# A nanobody against the molybdopterin synthase sulfur carrier subunit

The starting design was a 113-residue nanobody that sat across a helical surface and neighbouring loops of the molybdopterin synthase sulfur carrier subunit from Gammaproteobacteria. All structures and binding outcomes here were computed, not measured.

Target sequence: MEIQFYGVLQEVAGKRSTSFPLEEPTALVEVLERLQEQLPGLAAHMPRLACAIDDEIVPRTHTIEPGATLALLPPVSGG

Starting design: QVQLQESGGGLVQAGGSLRLSCAASGNISATKNMGWYRQAPGKEREFVAAIFRSGATYYADSVKGRFTISRDNAKNTVYLQMNSLKPEDTAVYYCASILYAYWGQGTQVTVSS

The two are predicted to dock like this:
């Protein structure tokens, strides 16, 4: 799968996107945990960011298919 | 779902210490990665510290060396030991289930000069 970083998350990750191999359908929260282990600085934003698949916001309990694209979106500043 | 209850806040003089507690109940699988965040009046909520399922910790630069996050898995409780407190540390402190985005109600910490 692919993970895309938006806004301030690009600075935290040091890149705009990363390849994230999945071999089977996986809960989004487990993907986020494994990503955070590699990028500890995500803890600063994790409880406030939104997760989108195919331009739709999904809950963190959502199941992700191995070929999916996950977008991580920081909260809108000032709002 | 998980419920988070902070305690241990209060008024303390600059240079003093406080220990915050965050007791978790309900779905303990939601407490793998836990964190502390704070919000001062007129400011956005900011990160303080995290403790991961592995036991690894991560701190904001402004608190490194002064604050220590720890946990007691038997009690489902996370702690924030705050030493060498400064007036700039004055805020409402929130415990969070980081991965699931669950928040406690917050506890006030006030550091007087």
């Amino acid at each position: 799968m692919e993970i895309q970083f938006y806004g301030v998350l690009q600075e935290v990750a040091g890149k705009r996107s990363t390849s994230f191999p999945l071999e089977e359908p996986t809960a989004l929260v487990e993907v986020l945990e494994r990503l955070q282990e590699q990028l500890p600085g995500l803890a600063a934003h994790m409880p406030r960011l939104a997760c989108a698949i195919d331009d739709e916001i999904v809950p963190r309990t959502h199941t992700i298919e191995p070929g999916a694209t996950l977008a991580l979106l920081p909260p809108v500043s000032g709002g | 779902q998980v419920q988070l209850q902070e305690s241990g806040g209060g008024l303390v003089q600059a240079g003093g210490s406080l220990r915050l507690s965050c007791a978790a109940s309900g779905n303990i699988s939601a407490t793998k990665n836990m964190g502390w965040y704070r919000q001062a009046p007129g400011k956005e909520r900011e990160f303080v510290a995290a403790i991961f399922r592995s036991g690894a910790t991560y701190y904001a630069d402004s608190v490194k060396g002064r604050f220590t996050i720890s946990r007691d898995n038997a009690k489902n409780t996370v702690y924030l030991q705050m030493n060498s407190l400064k007036p700039e540390d004055t805020a409402v402190y929130y415990c969070a289930s980081i991965l699931y985005a669950y928040w406690g109600q917050g506890t006030q910490v006030t550091v007087s000069s």

Numbering runs sequentially along each chain and follows no antibody scheme.

In the binder's CDR3, Leu99 lay against target Val29, Leu32, Glu33 and Met46, and Ile98 against target Ala43, Met46 and Pro47. Both backbones hydrogen-bonded to target Arg60, while binder Tyr100 touched target Val29. In CDR2, Phe52 covered target Gln36, Pro40 and Ala43, and Tyr58 rested on target Pro40 and Gly41. Binder Lys32 and Arg53 formed salt bridges with target Glu33. Framework residues Tyr37, Arg45, Phe47 and Trp103 met the target between Ala43 and Arg48.

## Lys32 to Arg, Ile98 to Leu, Leu99 to Phe, Tyr100 to Phe

This candidate was predicted to bind worse than the starting design, which remained the working design. Arg32 lost the salt bridge, and Leu98 kept its backbone hydrogen bond but none of isoleucine's packing. The larger Phe99 reached target Gln36 in place of Val29, and binder Phe52 came away from target Pro40 and Ala43. Each substitution was chemically conservative, so altered shape was the likely problem, though none could be singled out.

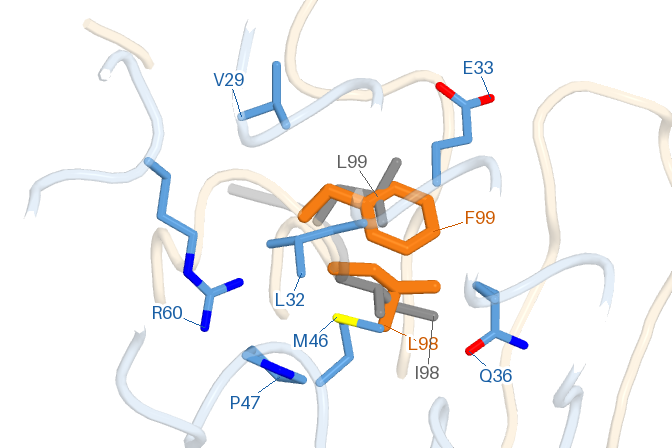
Leu99 to Phe and Ile98 to Leu near target Glu33, Met46 and Pro47, with old side chains gray, new ones orange and target residues blue. The close-ups each come from a single predicted structure, whose polar contacts are dashed; only those that persist from model to model count as bonds in the text.

## Ala96 to Ile

This substitution destabilized the modelled complex. Ala96 in CDR3 had only grazed target Pro47, whereas isoleucine packed against it. Binder Tyr37 gained a hydrogen bond to the backbone of target Ala44, but binder Arg45 lost its backbone bond to target Arg48. The added bulk may have disturbed the seating of the framework.

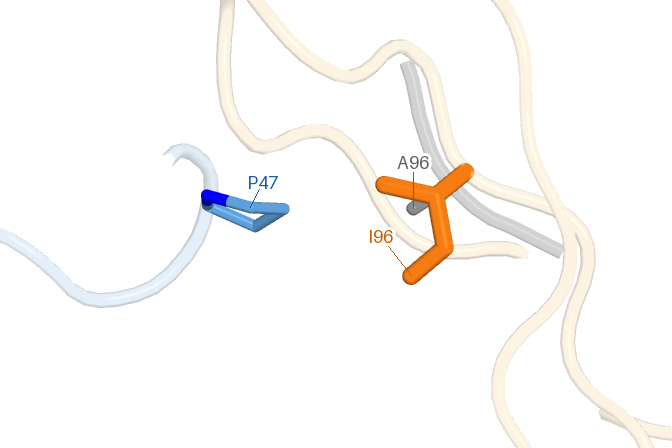
Ala96 to Ile beside target Pro47.

## Tyr58 to Phe

With Phe58, binding was expected to be comparable. The ring still lay on target Pro40 and Gly41, suggesting that the hydroxyl contributed little. Binder Ala101 picked up a contact with target Arg60, without evident benefit. The working design kept tyrosine.

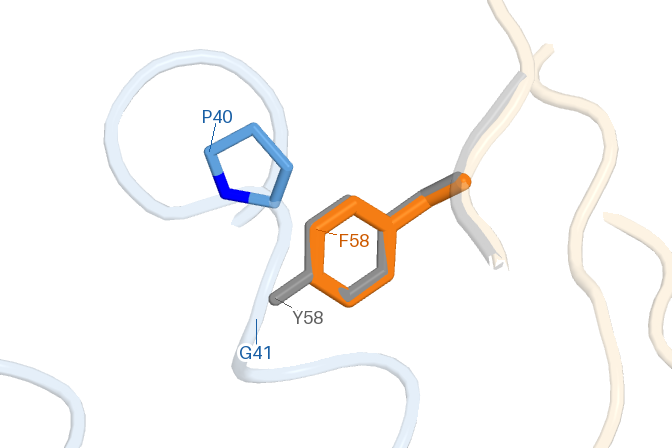
Tyr58 to Phe beside target Pro40 and Gly41.

## Ala96 to Leu

The Leu96 candidate was predicted to bind worse. Like isoleucine, leucine pressed on target Pro47 while binder Tyr37 gained the bond to target Ala44. This time the loss was the backbone hydrogen bond from binder Ile98 to target Arg60. Both results suggested that there was little room to spare around alanine.

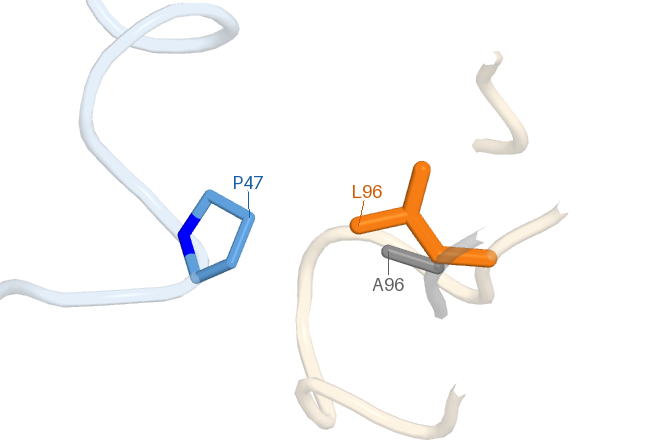
Ala96 to Leu beside target Pro47.

## Phe52 to Tyr

The computed outcome was a less stable complex. Tyrosine preserved the ring's contacts and added a hydrogen bond to the backbone of target Pro40. However, binder Ile98 lost target Ala43, and binder Leu99 lost target Met46. Accommodating the hydroxyl apparently cost more in CDR3 packing than the new bond returned.

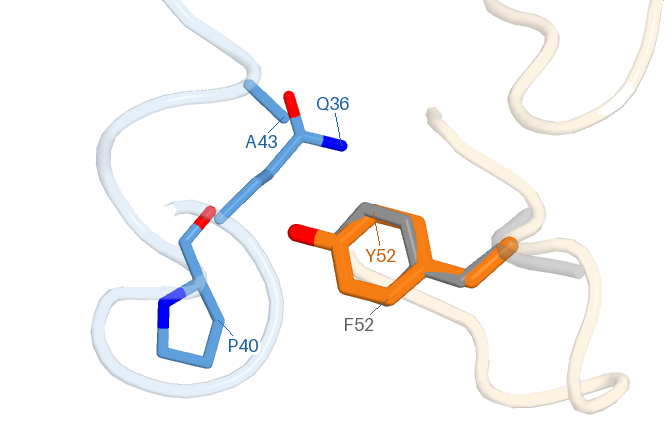
Phe52 to Tyr with target Gln36, Pro40 and Ala43.

## Phe52 to Met, Arg53 to Leu, Tyr58 to Arg, Tyr100 to Trp

With these substitutions, binding was expected to be far poorer, and the nanobody could not be placed reliably. The candidate removed the aromatic rings around target Pro40 and the charge at position 53 that paired with target Glu33, while enlarging the ring beside target Val29. Any of these could have contributed.

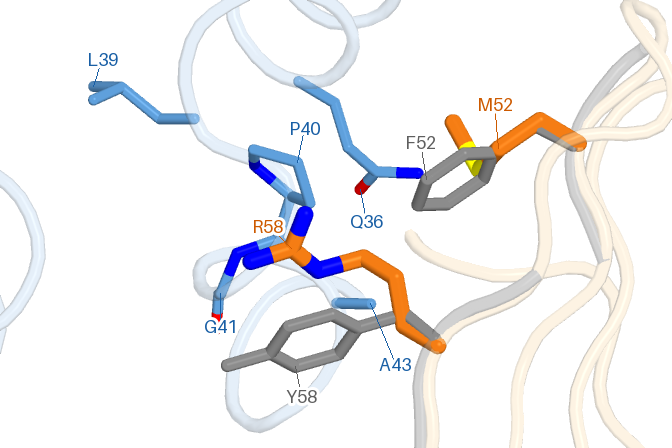
Tyr58 to Arg and Phe52 to Met, overlaid on the working design's pose near target Gln36, Pro40 and Gly41.

## Leu99 to Lys

The Lys99 candidate was predicted to bind far worse and had no dependable docked position. Leucine had occupied a largely nonpolar patch formed by target Val29, Leu32 and Met46. A long, positively charged side chain was probably costly to bury there, close to target Arg60, even with Glu33 nearby.

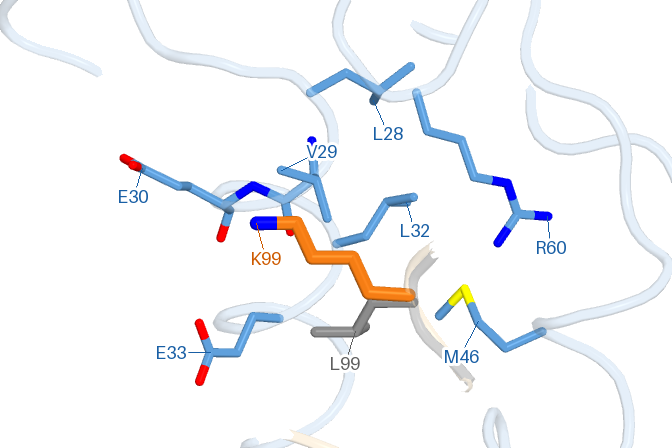
Leu99 to Lys, overlaid on the working design's pose near target Val29, Leu32, Glu33 and Met46.

## Phe52 to Tyr, Tyr58 to Ala, Ile98 to Leu, Ala101 to Leu

Together these greatly destabilized the modelled complex, leaving its geometry uncertain. Tyr52 had already been unfavorable alone. In addition, Ala58 removed the ring over target Pro40 and Gly41, and the leucines changed the shape presented to target Pro47. Their separate effects could not be resolved.

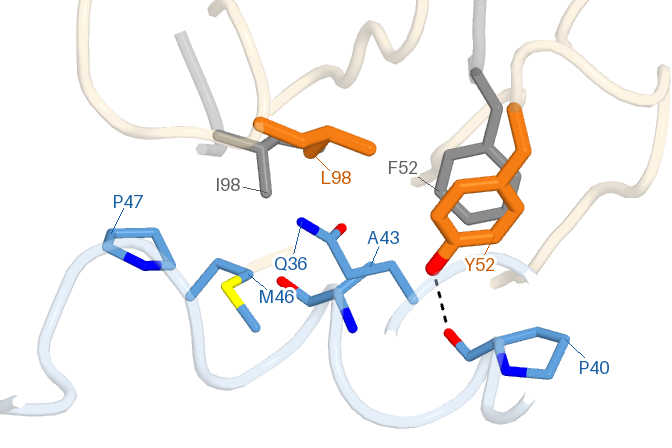
Phe52 to Tyr and Ile98 to Leu with target Pro40, Ala43, Met46 and Pro47.

## Ile98 to Lys

With Lys98, binding was expected to be much poorer, and no trustworthy arrangement emerged. Isoleucine had rested on target Ala43, Met46 and Pro47, whose side chains offer no partner for a charge. The likely cause was the loss of a compact hydrophobic fit combined with the cost of stripping water from lysine.

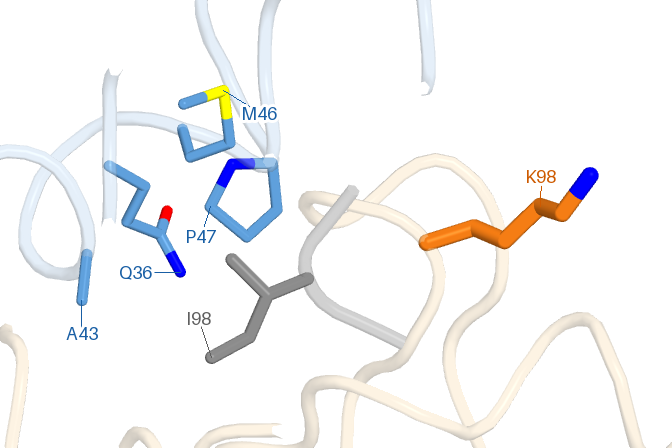
Ile98 to Lys, overlaid on the working design's pose near target Ala43, Met46 and Pro47.

## Phe52 to Trp, Ile98 to Asp, Leu99 to Asp, Tyr100 to Phe

This candidate was predicted to bind far worse, and its contacts could not be assigned. The aspartates replaced the hydrophobic side chains flanking target Met46 with short, charged ones. That fitted the poor tolerance of charge seen with lysine, although the aromatic substitutions may also have mattered.

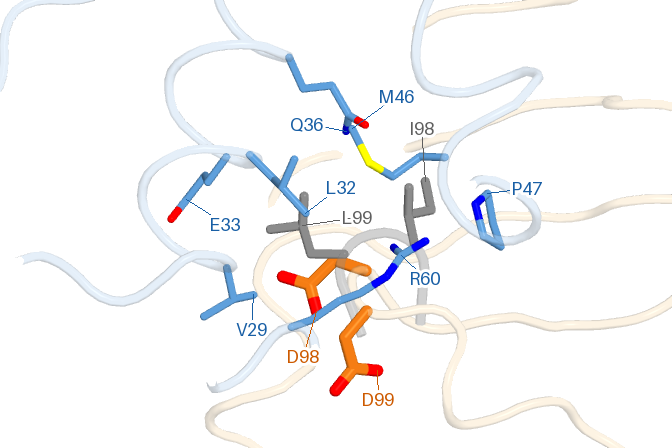
Leu99 to Asp and Ile98 to Asp, overlaid on the working design's pose near target Leu32, Met46 and Pro47.

## Leu99 to Ser

This substitution stabilized the modelled complex and entered the working design. Serine gave up leucine's contacts with target Val29, Leu32 and Met46, but still touched Glu33, kept the backbone bond to Arg60 and added a hydrogen bond to Gln36.

Elsewhere, binder Asn33 bonded to the backbone of target Glu33, binder Lys32 packed against that glutamate, and binder Phe52 reached target Glu37. Binder Ile98 lost its backbone bond to target Arg60. A small, neutral residue may have let CDR1 and CDR2 settle closer to the helix, compensating for the lost packing.

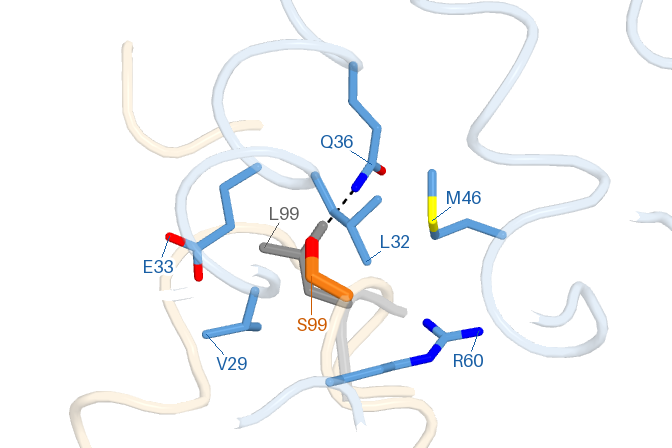
Leu99 to Ser with target Val29, Glu33, Gln36, Met46 and Arg60.

## Lys32 to Tyr, Phe52 to Asn, Arg53 to Lys, Tyr100 to Phe

Binding was expected to be far poorer than for the Ser99 working design, and the model gave no reliable placement. Binder Lys32, Phe52 and Arg53 had lined the target helix around Glu33 and Glu37. Exchanging the broad Phe52 ring for a small amide was a plausible cause, but it was not tested alone.

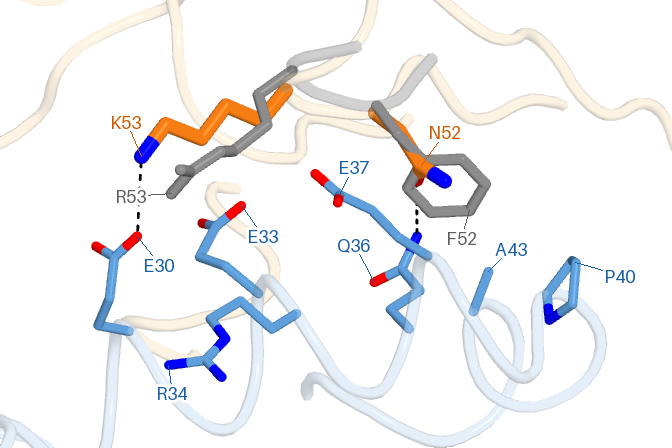
Phe52 to Asn and Arg53 to Lys with target Glu33, Gln36, Glu37 and Pro40.

## Asn33 to Arg, Tyr58 to Phe, Ile98 to Val, Ser99 to Thr

This candidate was predicted to bind far worse, with its orientation unresolved. A long arginine replaced the asparagine bonded to target Glu33, valine shortened the side chain on target Met46, and threonine added a branch beside target Gln36. Phe58 had been neutral earlier, making the other substitutions likelier causes.

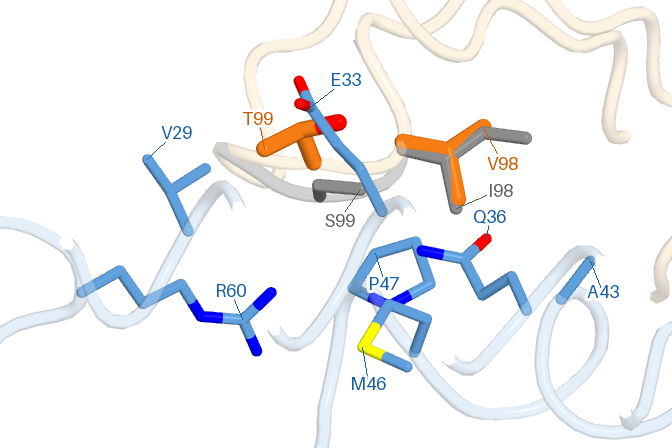
Ile98 to Val and Ser99 to Thr, overlaid on the working design's pose near target Gln36, Met46 and Pro47.

## Ala101 to Gly

The computed stability of the complex was essentially unchanged. Alanine's methyl group had rested on target Pro47, whereas glycine only brushed Pro47 and Arg60. That packing therefore seemed dispensable. The working design retained alanine at this step.

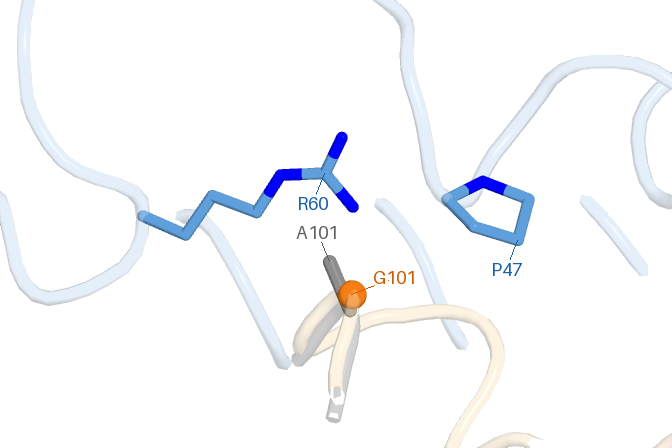
Ala101 to Gly beside target Pro47 and Arg60.

## Asn33 to Leu, Arg53 to His, Ser54 to Tyr, Ile98 to Ser

With these substitutions, binding was expected to be far poorer, and no credible complex was obtained. Leu33 could not offer asparagine's side-chain hydrogen bonding to target Glu33, and bulky Tyr54 replaced a serine bonded to target Glu37. Ser98 removed most of the hydrophobic surface facing target Met46 and Pro47. Both polar and nonpolar contacts may have suffered.

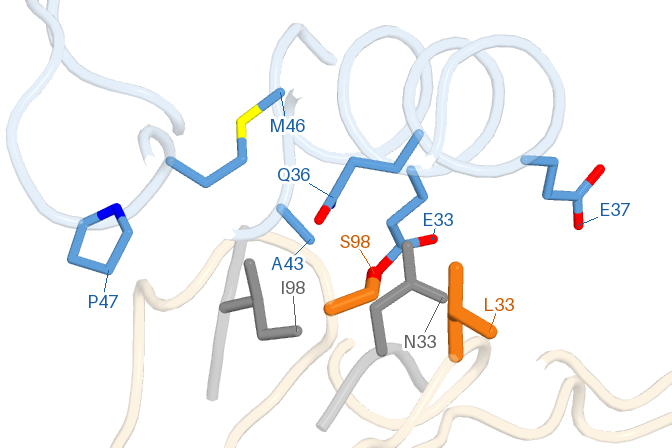
Ile98 to Ser and Asn33 to Leu with target Glu33, Glu37, Met46 and Pro47.

## Ser29 to Arg, Lys32 to Arg, Ser99 to Leu, Ala101 to Gly

This candidate was predicted to bind better and became the working design. The restored Leu99 again contacted target Val29, Leu32, Glu33 and Met46. Neither new arginine held a steady target contact, and Gly101 only skimmed target Pro47 and Arg60.

Binder Asn33 now bonded to the side chain of target Glu33 instead of its backbone. Framework Tyr37 and Trp103 gained packing on target Ala44 and Arg48, respectively, while binder Phe52 and Arg53 released target Glu37. Because serine had previously outperformed leucine, the gain probably depended on the combination. The contacts did not reveal how the arginines or glycine contributed.

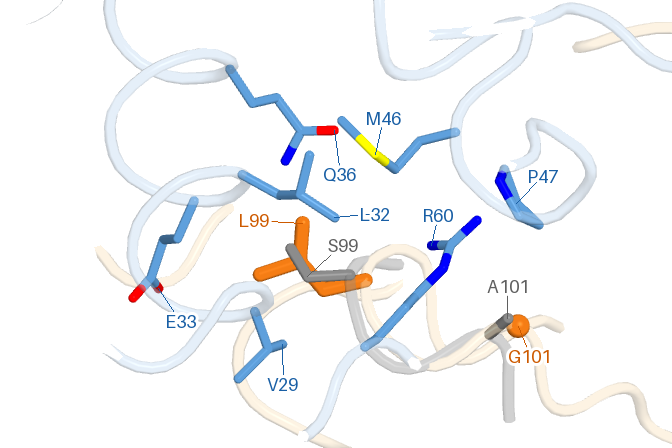
Ser99 to Leu and Ala101 to Gly with target Val29, Leu32, Met46 and Pro47.

## Ser54 to Gly

This substitution left the modelled complex about as stable as before. In this working design, Ser54 had no persistent contact with the target, and glycine made none either, so there was apparently little to lose. Serine was kept.

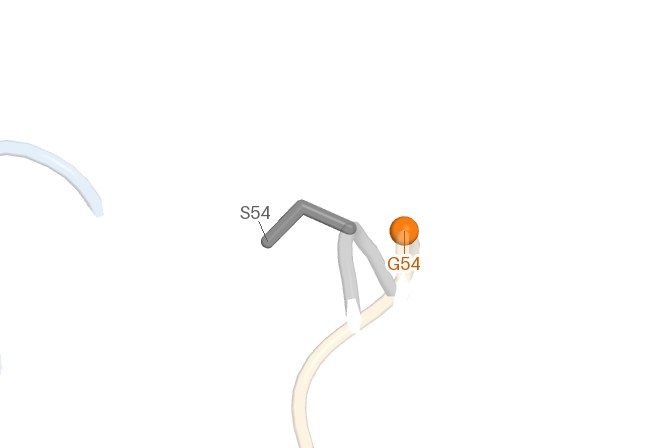
Ser54 to Gly, with no target residue close enough to draw.

## Phe52 to Ile, Ile98 to Leu, Tyr100 to His, Gly101 to Asp

With this set, binding was expected to be much poorer, and the nanobody shifted on the target. Ile52 touched target Gln36 and Glu37 but left Pro40 and Ala43. Leu98 also lost target Ala43, despite regaining the backbone bond to Arg60. His100 scarcely reached target Val29, Asp101 found no stable partner, and the recently gained framework packing disappeared. The loss appeared to be spread across the interface.

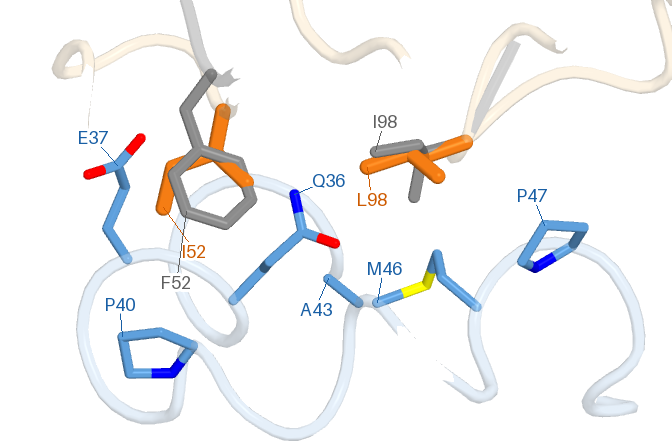
Ile98 to Leu and Phe52 to Ile with target Gln36, Glu37, Ala43 and Met46.

## Leu99 to Phe

The Phe99 candidate was predicted to bind far worse and could not be docked with confidence. Leucine had fitted among target Val29, Leu32, Glu33 and Met46, where a rigid aromatic ring was probably too bulky. Phe99 had found a place in the first candidate, which also fared worse, so the size of the penalty may depend on neighbouring residues.

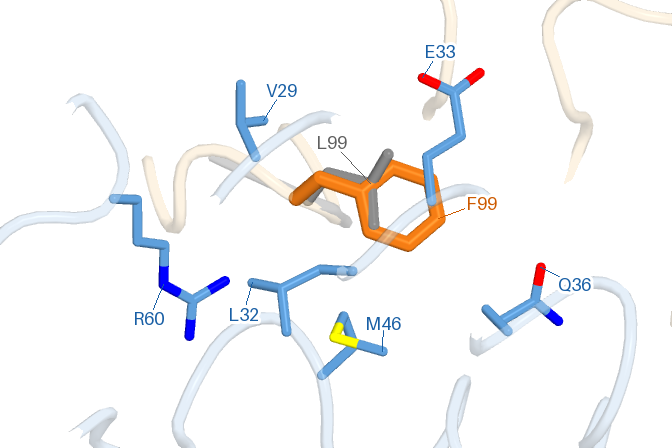
Leu99 to Phe with target Val29, Leu32, Glu33 and Met46.

## The final design: Ser29 to Arg, Lys32 to Arg, Ala101 to Gly

The best design overall came from the candidate that combined these substitutions with the return to Leu99. It was predicted to bind far better than the starting design, with a confidently modelled interface that included a hydrogen bond from framework Glu44 to the backbone of target Gly78.

Final design: QVQLQESGGGLVQAGGSLRLSCAASGNIRATRNMGWYRQAPGKEREFVAAIFRSGATYYADSVKGRFTISRDNAKNTVYLQMNSLKPEDTAVYYCASILYGYWGQGTQVTVSS

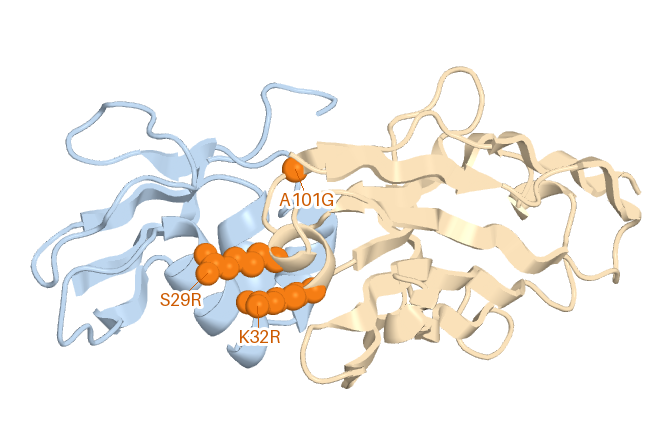
The final complex, with the target pale blue, the binder pale orange and side chains that differ from the start as orange spheres.

## What this target wants from a binder

The predictions favor uncharged residues of the right size at binder positions 98 and 99. Isoleucine at 98 suited target Ala43, Met46 and Pro47, and every candidate replacing it fared worse, though only lysine was tested alone. Position 99 accepted either leucine, packing on target Val29, Leu32 and Met46, or serine, bonding to target Gln36, depending on the surrounding sequence.

Around target Pro40, the predictions favor aromatic rings: phenylalanine at binder position 52, and tyrosine or phenylalanine at 58. The best model paired target Glu33 with a hydrogen-bond donor, binder Asn33, and a positive charge, binder Arg53. It also kept binder Tyr100 on target Val29 and framework Tyr37, Phe47 and Trp103 along target Ala43 to Arg48, although none of these was varied alone. Binder positions 54 and 101 tolerated glycine.

The predictions argue against charge at binder positions 98 and 99, phenylalanine at 99, a hydroxyl on the ring at 52, and larger aliphatic residues at 96. At 52 and 96, a new local contact came with losses elsewhere, so a substitution is best judged across the whole interface.